Designing a minibinder against a HicB-like antitoxin

The target is a HicB-like antitoxin domain-containing protein from the Terrabacteria group. Its binding site is one face of a helix, together with the neighbouring strand and loops.

Target sequence: MTGSDNLRYSLWIRWSEEDQLYIVEVPELPGCKTHGKTYVEAVIQAQDAMDTWIYGHRALGYPIPQPDLYDATDHGPTSALRPAERRS

The starting binder is a helical protein of 63 residues: PSLSERGQRFFEIMLRNFLKAKRDGREAVDRLAEAMRPYIDRKFGEEDRRILIRLMEEVVRAL

In silico complex, binder last:
């Protein structure tokens, strides 16, 4: 079922003042980036970008990173990235 | 040639995948090209498909 989890990847959506559009990146998938004129469009385009990214990486035999799933025990912004060494 | 916006966005991702493949050598580049042809055929209409295949062949030749 690994390939069926592509809808669980994170989206990082930021407004670009220079380009006058939203840039969307998929942090788990390095280089998977696209854009949209609206927030909703950026999300739609990101799904297309993820599909293309994953297909190409599978064809190359490259690993497909797992989604970074939400953990309800996280305590907000200070736990957005957890340094595993710091917590062990 | 007039590639659609969807085609342009696709090309950007495809190019990045080819640049990664180049790091692993010619076999990886060729393997990616072989896989991409049927993928493009499925996702795009005739005009975008023709342009994207030509662009991909140019990328493969340049790498």
């Amino acid at each position: 079922m690994t390939g069926s989890d592509n809808l669980r990847y994170s989206l990082w959506i930021r407004w670009s003042e220079e380009d006058q559009l939203y840039i969307v990146e998929v942090p788990e998938l390095p280089g998977c980036k696209t854009h949209g004129k609206t927030y909703v469009e950026a999300v739609i385009q990101a799904q297309d970008a993820m599909d293309t990214w994953i297909y190409g990486h599978r064809a190359l035999g490259y690993p497909i990173p797992q989604p970074d799933l939400y953990d309800a025990t996280d305590h907000g912004p200070t736990s957005a990235l957890r340094p595993a060494e710091r917590r062990s | 040639p007039s590639l659609s916006e969807r085609g342009q966005r696709f090309f950007e991702i495809m190019l990045r995948n080819f640049l990664k493949a180049k790091r692993d050598g010619r076999e990886a580049v060729d393997r990616l090209a072989e896989a991409m042809r049927p993928y493009i055929d499925r996702k795009f209409g005739e005009e975008d498909r023709r342009i994207l295949i030509r662009l991909m062949e140019e990328v493969v030749r340049a790498l």

On the target, the helical face runs from Gln45 to Leu60, with Pro30 to His35 alongside and Tyr62 just beyond. The binder meets it with its first two helices. Every structure and outcome here comes from prediction, with no assay behind it. Each design is compared with the parent, the best sequence so far, and its changes carry forward only if it replaces that parent.

We begin with Ile13→Val + Asp24→Asn, both in the binder's first helix. Ile13 rests against target Ala49, Thr52 and Trp53, while Asp24 lies against target Tyr62 and hydrogen-bonds to it. The pair is predicted to weaken binding. The binder cannot be placed reliably, so neither change can be blamed individually.

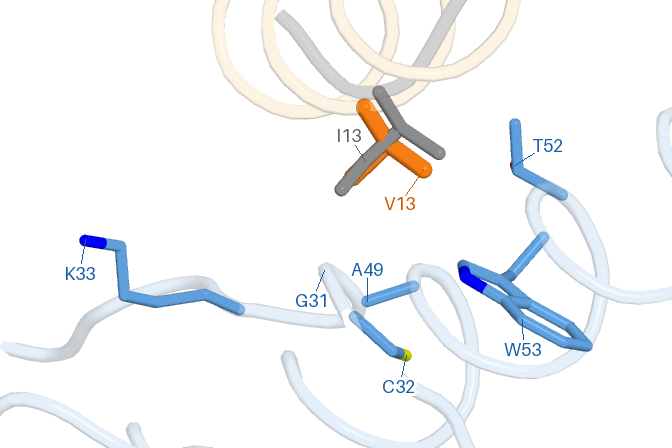
Ile13→Val near target Ala49, Thr52 and Trp53, with the old side chain in gray, the new one in orange and target residues in blue. The close-ups each come from a single predicted structure, whose polar contacts are dashed; only those that persist from model to model count as bonds in the text.

Asp24→Asn alone alters just that partner of target Tyr62. The modelled interaction gets much weaker, again without a dependable placement. Asparagine is nearly the same shape as aspartate, so the charge probably matters, perhaps because a carboxylate accepts the tyrosine's hydrogen bond better.

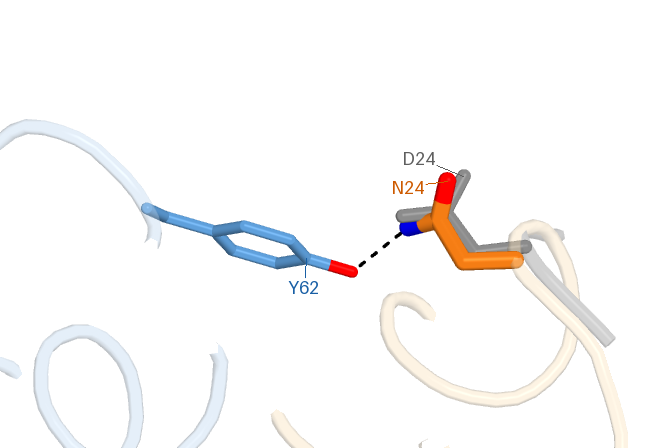
Asp24→Asn beside target Tyr62.

Next is Arg9→His + Met36→Phe. Arg9 forms a salt bridge with target Glu41, bonds to the His35 backbone and leans on Gln45. Met36, in the second helix, touches target Tyr55. This design is predicted to boost binding and becomes the parent. His9 gives up the salt bridge, but bonds to target Thr34 and sits against His35 and Gln45. Phe36 covers target Thr52, Tyr55 and Gly56. A ring plausibly suits the space over a glycine, though either change could supply the gain.

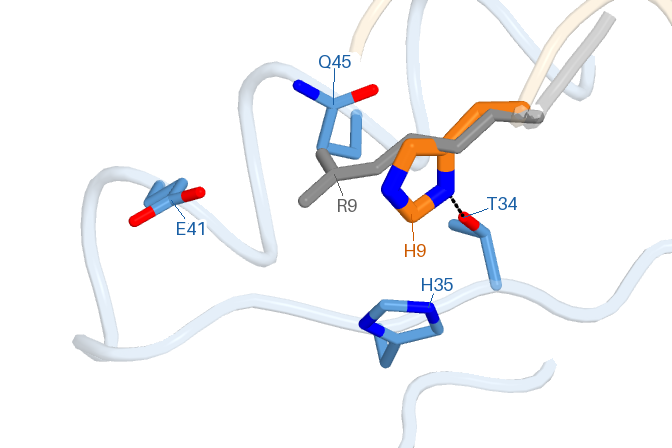
Arg9→His among target Thr34, His35, Glu41 and Gln45.

Glu5→Ala + Asp24→Ser combines a position with no lasting target contact and the partner of Tyr62. Predicted binding diminishes. Ser24 keeps a hydrogen bond to the tyrosine but no longer nestles against it, suggesting that a hydrogen bond alone is insufficient. Ala5 makes no lasting contact either, though an indirect effect is possible.

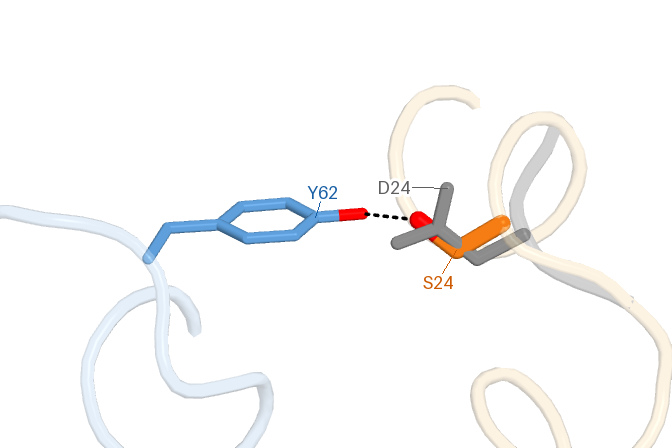
Asp24→Ser beside target Tyr62.

His9→Arg + Asp24→Asn restores the original residue at the Thr34, His35 and Gln45 patch and alters the Tyr62 contact. It is predicted to weaken binding sharply, and the complex is uncertain. Asn24 does similar damage by itself, so we learn little about position 9.

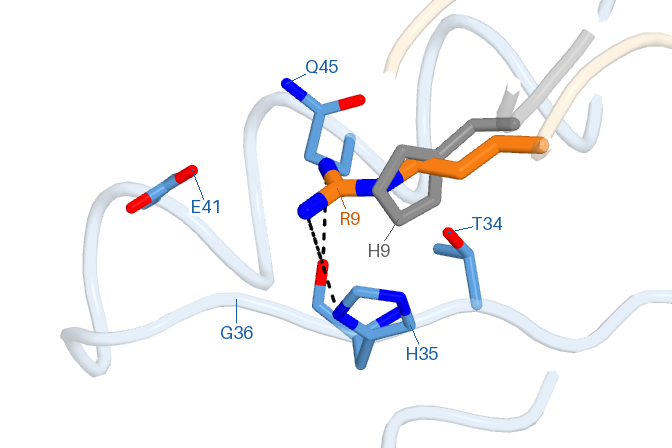
His9→Arg near target Thr34, His35, Glu41 and Gln45.

In Phe10→Lys + Asp24→Asn, the residues replaced rest on target Thr52 and Tyr62, respectively. The modelled interaction gets weaker. Lys10 forms a salt bridge with target Asp48 and bonds to Thr52, and Asn24 bonds to Tyr62. Nearby contacts rearrange, and binder Arg6 loses its own bridge to Asp48, so the lysine may merely take over an existing partner. With Asn24 present, its separate effect is unclear.

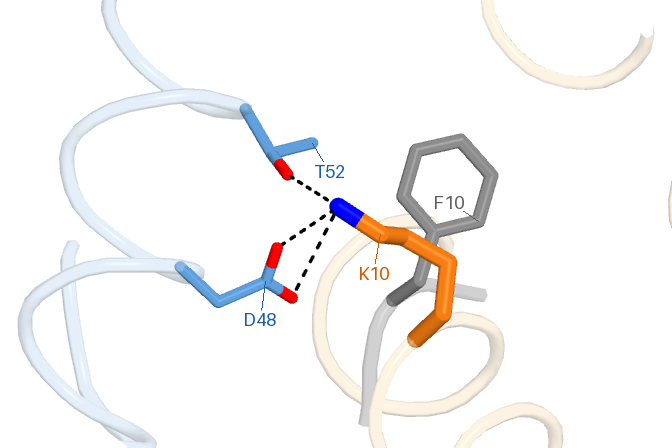
Phe10→Lys with target Asp48 and Thr52.

Asp24→Arg + Pro38→Leu changes the Tyr62 partner and a second-helix proline that only grazes target Tyr55. Predicted binding falls steeply, and no trustworthy arrangement emerges. A long, positive side chain is probably a poor substitute for the short acid, although the leucine may contribute.

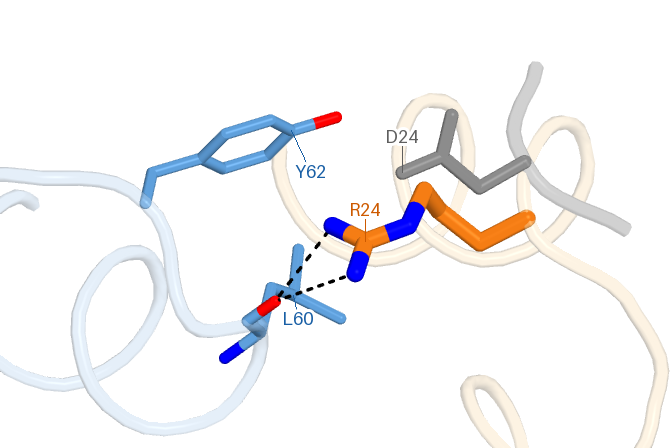
Asp24→Arg near target Leu60 and Tyr62.

Then comes Asp24→Met + Tyr39→Phe. Asp24 holds target Tyr62, while Tyr39 hydrogen-bonds to target Asp51 and Thr52 and lies against Asp51 and Tyr55. The design is predicted to diminish binding greatly. Its placement is unreliable, but neither new side chain has the oxygen that made the old hydrogen bonds, a likely cost at both positions.

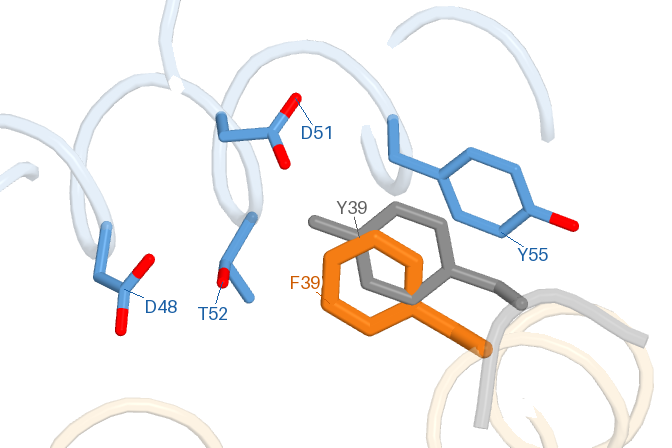
Tyr39→Phe near target Asp48, Asp51, Thr52 and Tyr55.

Pro38→Glu replaces only the proline at the fringe of target Tyr55. The modelled interaction weakens. Glutamate touches the tyrosine just as lightly, so the contacts do not explain the loss.

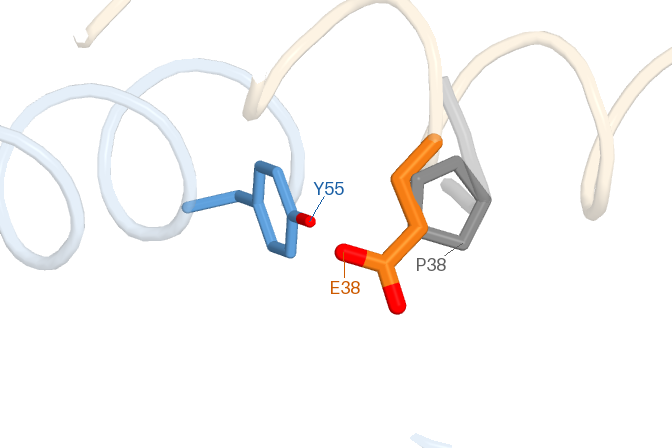
Pro38→Glu beside target Tyr55.

Ala28→Gly removes a second-helix methyl group that brushes target Leu60. This is predicted to weaken binding. The faint contact persists, so the cause may be glycine's tendency to loosen a helix.

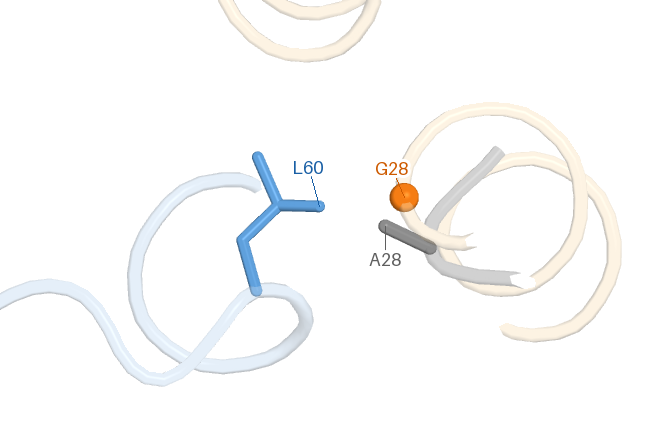
Ala28→Gly beside target Leu60.

With Glu5→Asp + Lys43→Arg, both charges are preserved. Glu5 has no regular partner on the target, and Lys43 forms a salt bridge with target Asp51. Predicted binding is essentially unchanged, and the parent stays. Arg43 reaches both Asp48 and Asp51, while Asp5 remains unengaged. The added bridge may be worth little because water competes for exposed charges.

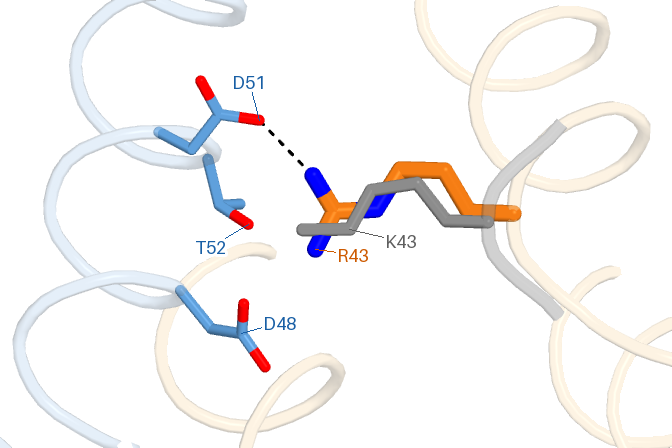
Lys43→Arg with target Asp48, Asp51 and Thr52.

Ile13→Gln + Arg54→Glu alters the residue over target Ala49, Thr52 and Trp53, plus a third-helix residue with no sustained target contact. The modelled interaction gets stronger, making this the new parent. Gln13 keeps the isoleucine's contacts and adds hydrogen bonds to the backbone of target Gly31 and Lys33. Neighbours adjust too: binder His9 and Glu12 bond to target His35, while binder Asn17 releases His57. Glutamine seems to suit a spot where a nonpolar surface meets exposed backbone. Glu54 stays clear of the target, but may still share the credit.

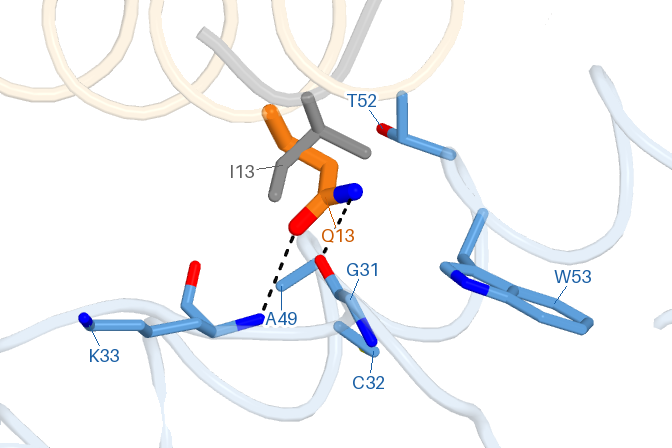
Ile13→Gln between target Gly31 to Lys33 and Ala49, Thr52 and Trp53.

Asp24→Val puts a branched hydrocarbon in place of the acid bonded to target Tyr62. It is predicted to diminish binding severely. Valine cannot hydrogen-bond through its side chain and hardly reaches the ring, which probably accounts for the loss.

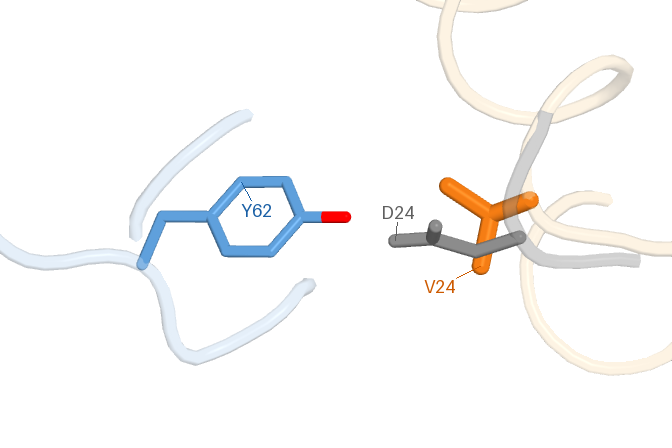
Asp24→Val beside target Tyr62.

The following design is Arg16→Asn + Asp24→Ser. Despite their like charges, Arg16 lies along target Lys33 and bonds to its backbone; Asp24 engages Tyr62. Predicted binding weakens. Asn16 only skims target Gly31, Ser24 retains just the hydrogen bond, and binder Gln13 and Asn17 lose backbone bonds to Gly31 and Thr52, respectively. Both replacements may be too short.

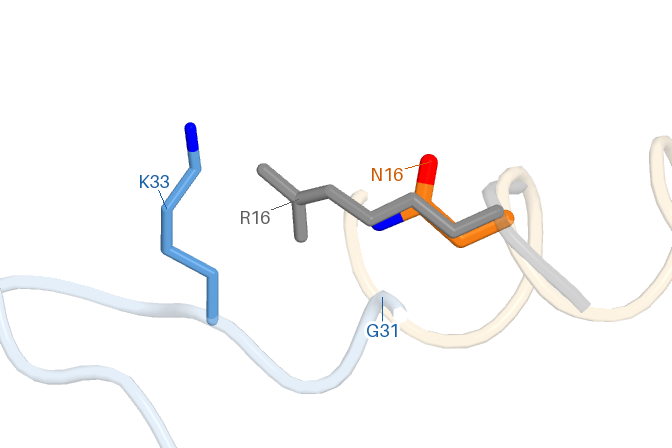
Arg16→Asn near target Gly31 and Lys33.

Arg16→Tyr + Ala21→Gln changes the Lys33 partner and a small first-helix residue lightly touching target Leu60 and Tyr62. The modelled interaction gets far weaker, and the binder's position becomes uncertain. A rigid ring may not reproduce arginine's backbone bond, or glutamine may crowd the leucine; we cannot tell which.

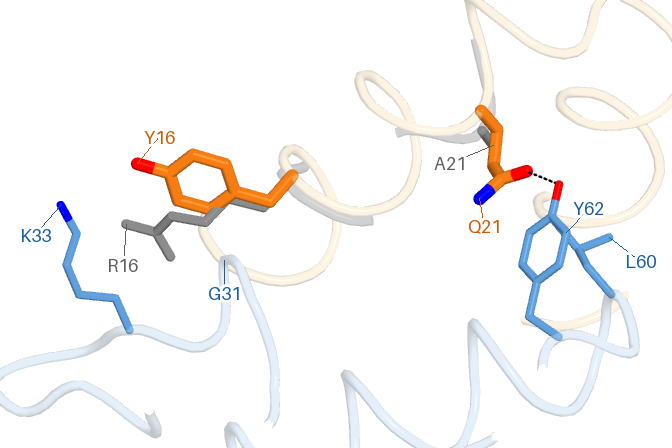
Arg16→Tyr + Ala21→Gln near target Gly31, Lys33, Leu60 and Tyr62.

Asn17→Ile replaces a first-helix side chain that hydrogen-bonds to the backbone of target Thr52. This change is predicted to strengthen binding and is carried forward. Ile17 fits against target Thr52, Trp53, Gly56 and His57, and binder Ala21 settles onto Leu60. As the only change, isoleucine earns the credit, probably because burying this surface is worth more than the lost bond.

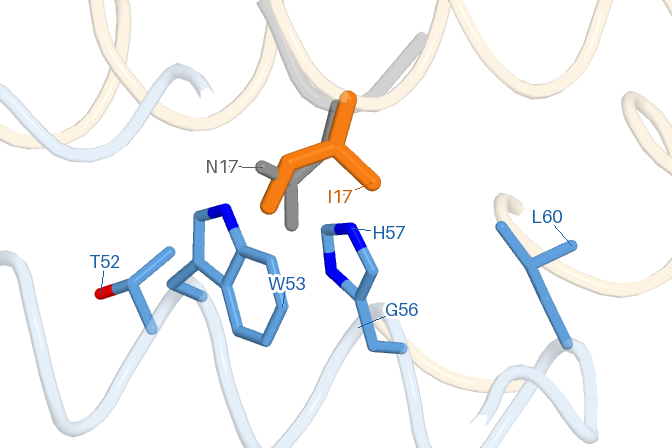
Asn17→Ile among target Thr52, Trp53, Gly56, His57 and Leu60.

Ile17→Gln + Tyr39→Glu puts polar side chains at that patch and at the tyrosine that bonds to target Asp51 and Thr52 and rests on Tyr55. Predicted binding drops heavily, with no credible docking arrangement. Glutamine presumably suits the patch less well, while glutamate would bring a negative charge close to Asp51.

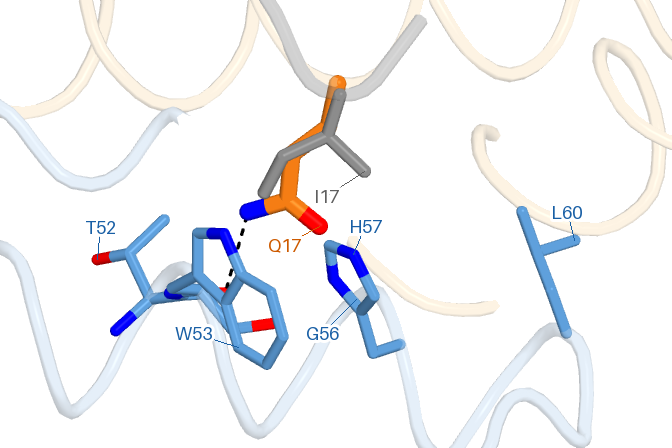
Ile17→Gln near target Thr52, Trp53, Gly56, His57 and Leu60.

In His9→Ser + Tyr39→Ile, the histidine sits against target His35 and Gln45, and the tyrosine spans Asp51, Thr52 and Tyr55. The pair is predicted to weaken binding greatly. Ser9 bonds to target Thr34 and His35, but Ile39 keeps only the Tyr55 contact, and binder Gln13 loses its backbone bonds. Contacts gained by binder Lys20, Arg31 and Ala35 apparently cannot compensate.

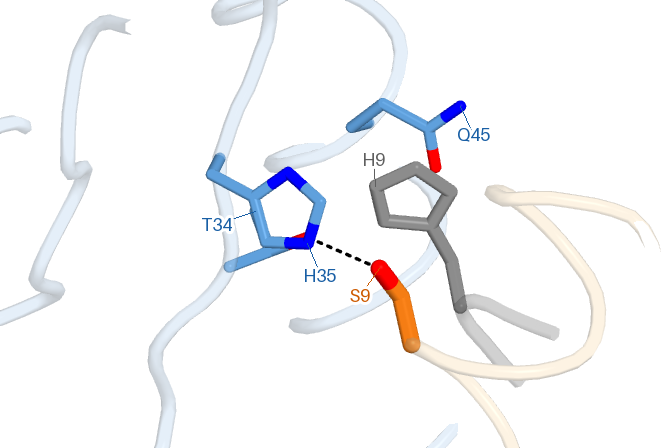
His9→Ser with target Thr34, His35 and Gln45.

Arg16→Gln + Tyr39→Arg replaces the residue along target Lys33 and the one bonded to Asp51 and Thr52. The modelled interaction gets weaker. Gln16 has no lasting contact, and Arg39 lies on Tyr55 without pairing with Asp51. Binder Lys43 also loses its bridge to that aspartate, and Gln13 its bond to Gly31. A complementary charge seems unable to stand in for a well-placed hydroxyl, though the glutamine may share the blame.

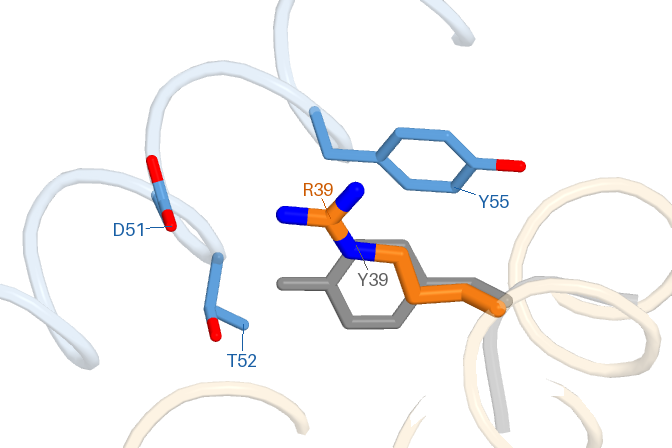
Tyr39→Arg near target Asp51, Thr52 and Tyr55.

The best design overall carries Arg9→His + Ile13→Gln + Asn17→Ile + Met36→Phe + Arg54→Glu. It is predicted to bind much more strongly than the start, and its interface is modelled with confidence.

Final sequence: PSLSERGQHFFEQMLRIFLKAKRDGREAVDRLAEAFRPYIDRKFGEEDRRILIELMEEVVRAL

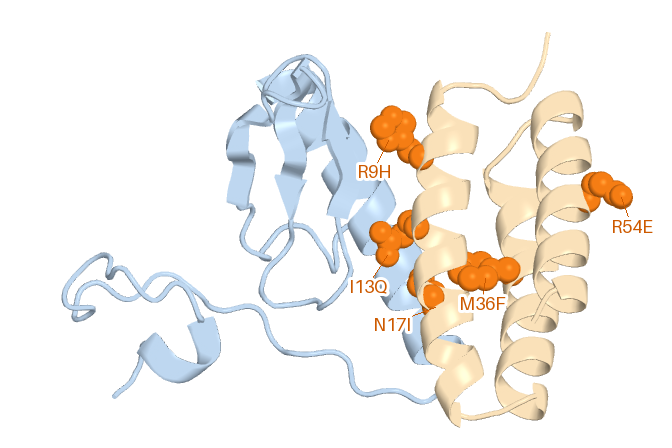
The whole final complex, with the target in pale blue, the binder in pale orange and side chains that differ from the start as orange spheres.

The predictions favor a binder that covers the target helix from Thr52 to Leu60 with nonpolar side chains. Isoleucine at binder position 17 has the clearest support, joined by Phe10, Ala21, Leu32 and Phe36. Along the target strand, they favor Gln13 and Arg16, which are long enough to bond to its backbone, with His9 against target His35 and Gln45. Much of that evidence comes from paired changes.

Around this centre, the predictions favor a short acid at position 24 for target Tyr62, and tyrosine at 39, offering a hydroxyl to Asp51 and Thr52 and a ring to Tyr55. Binder Lys20 bonds to target Pro30 and His57, while Arg6 and a lysine or arginine at 43 meet Asp48 and Asp51. They argue against replacing Asp24, even with asparagine, and against glycine at 28 or glutamate at 38. Designs that replace Arg16 or Tyr39 also fare worse, always alongside another change, and an extra salt bridge brings no evident gain in predicted binding.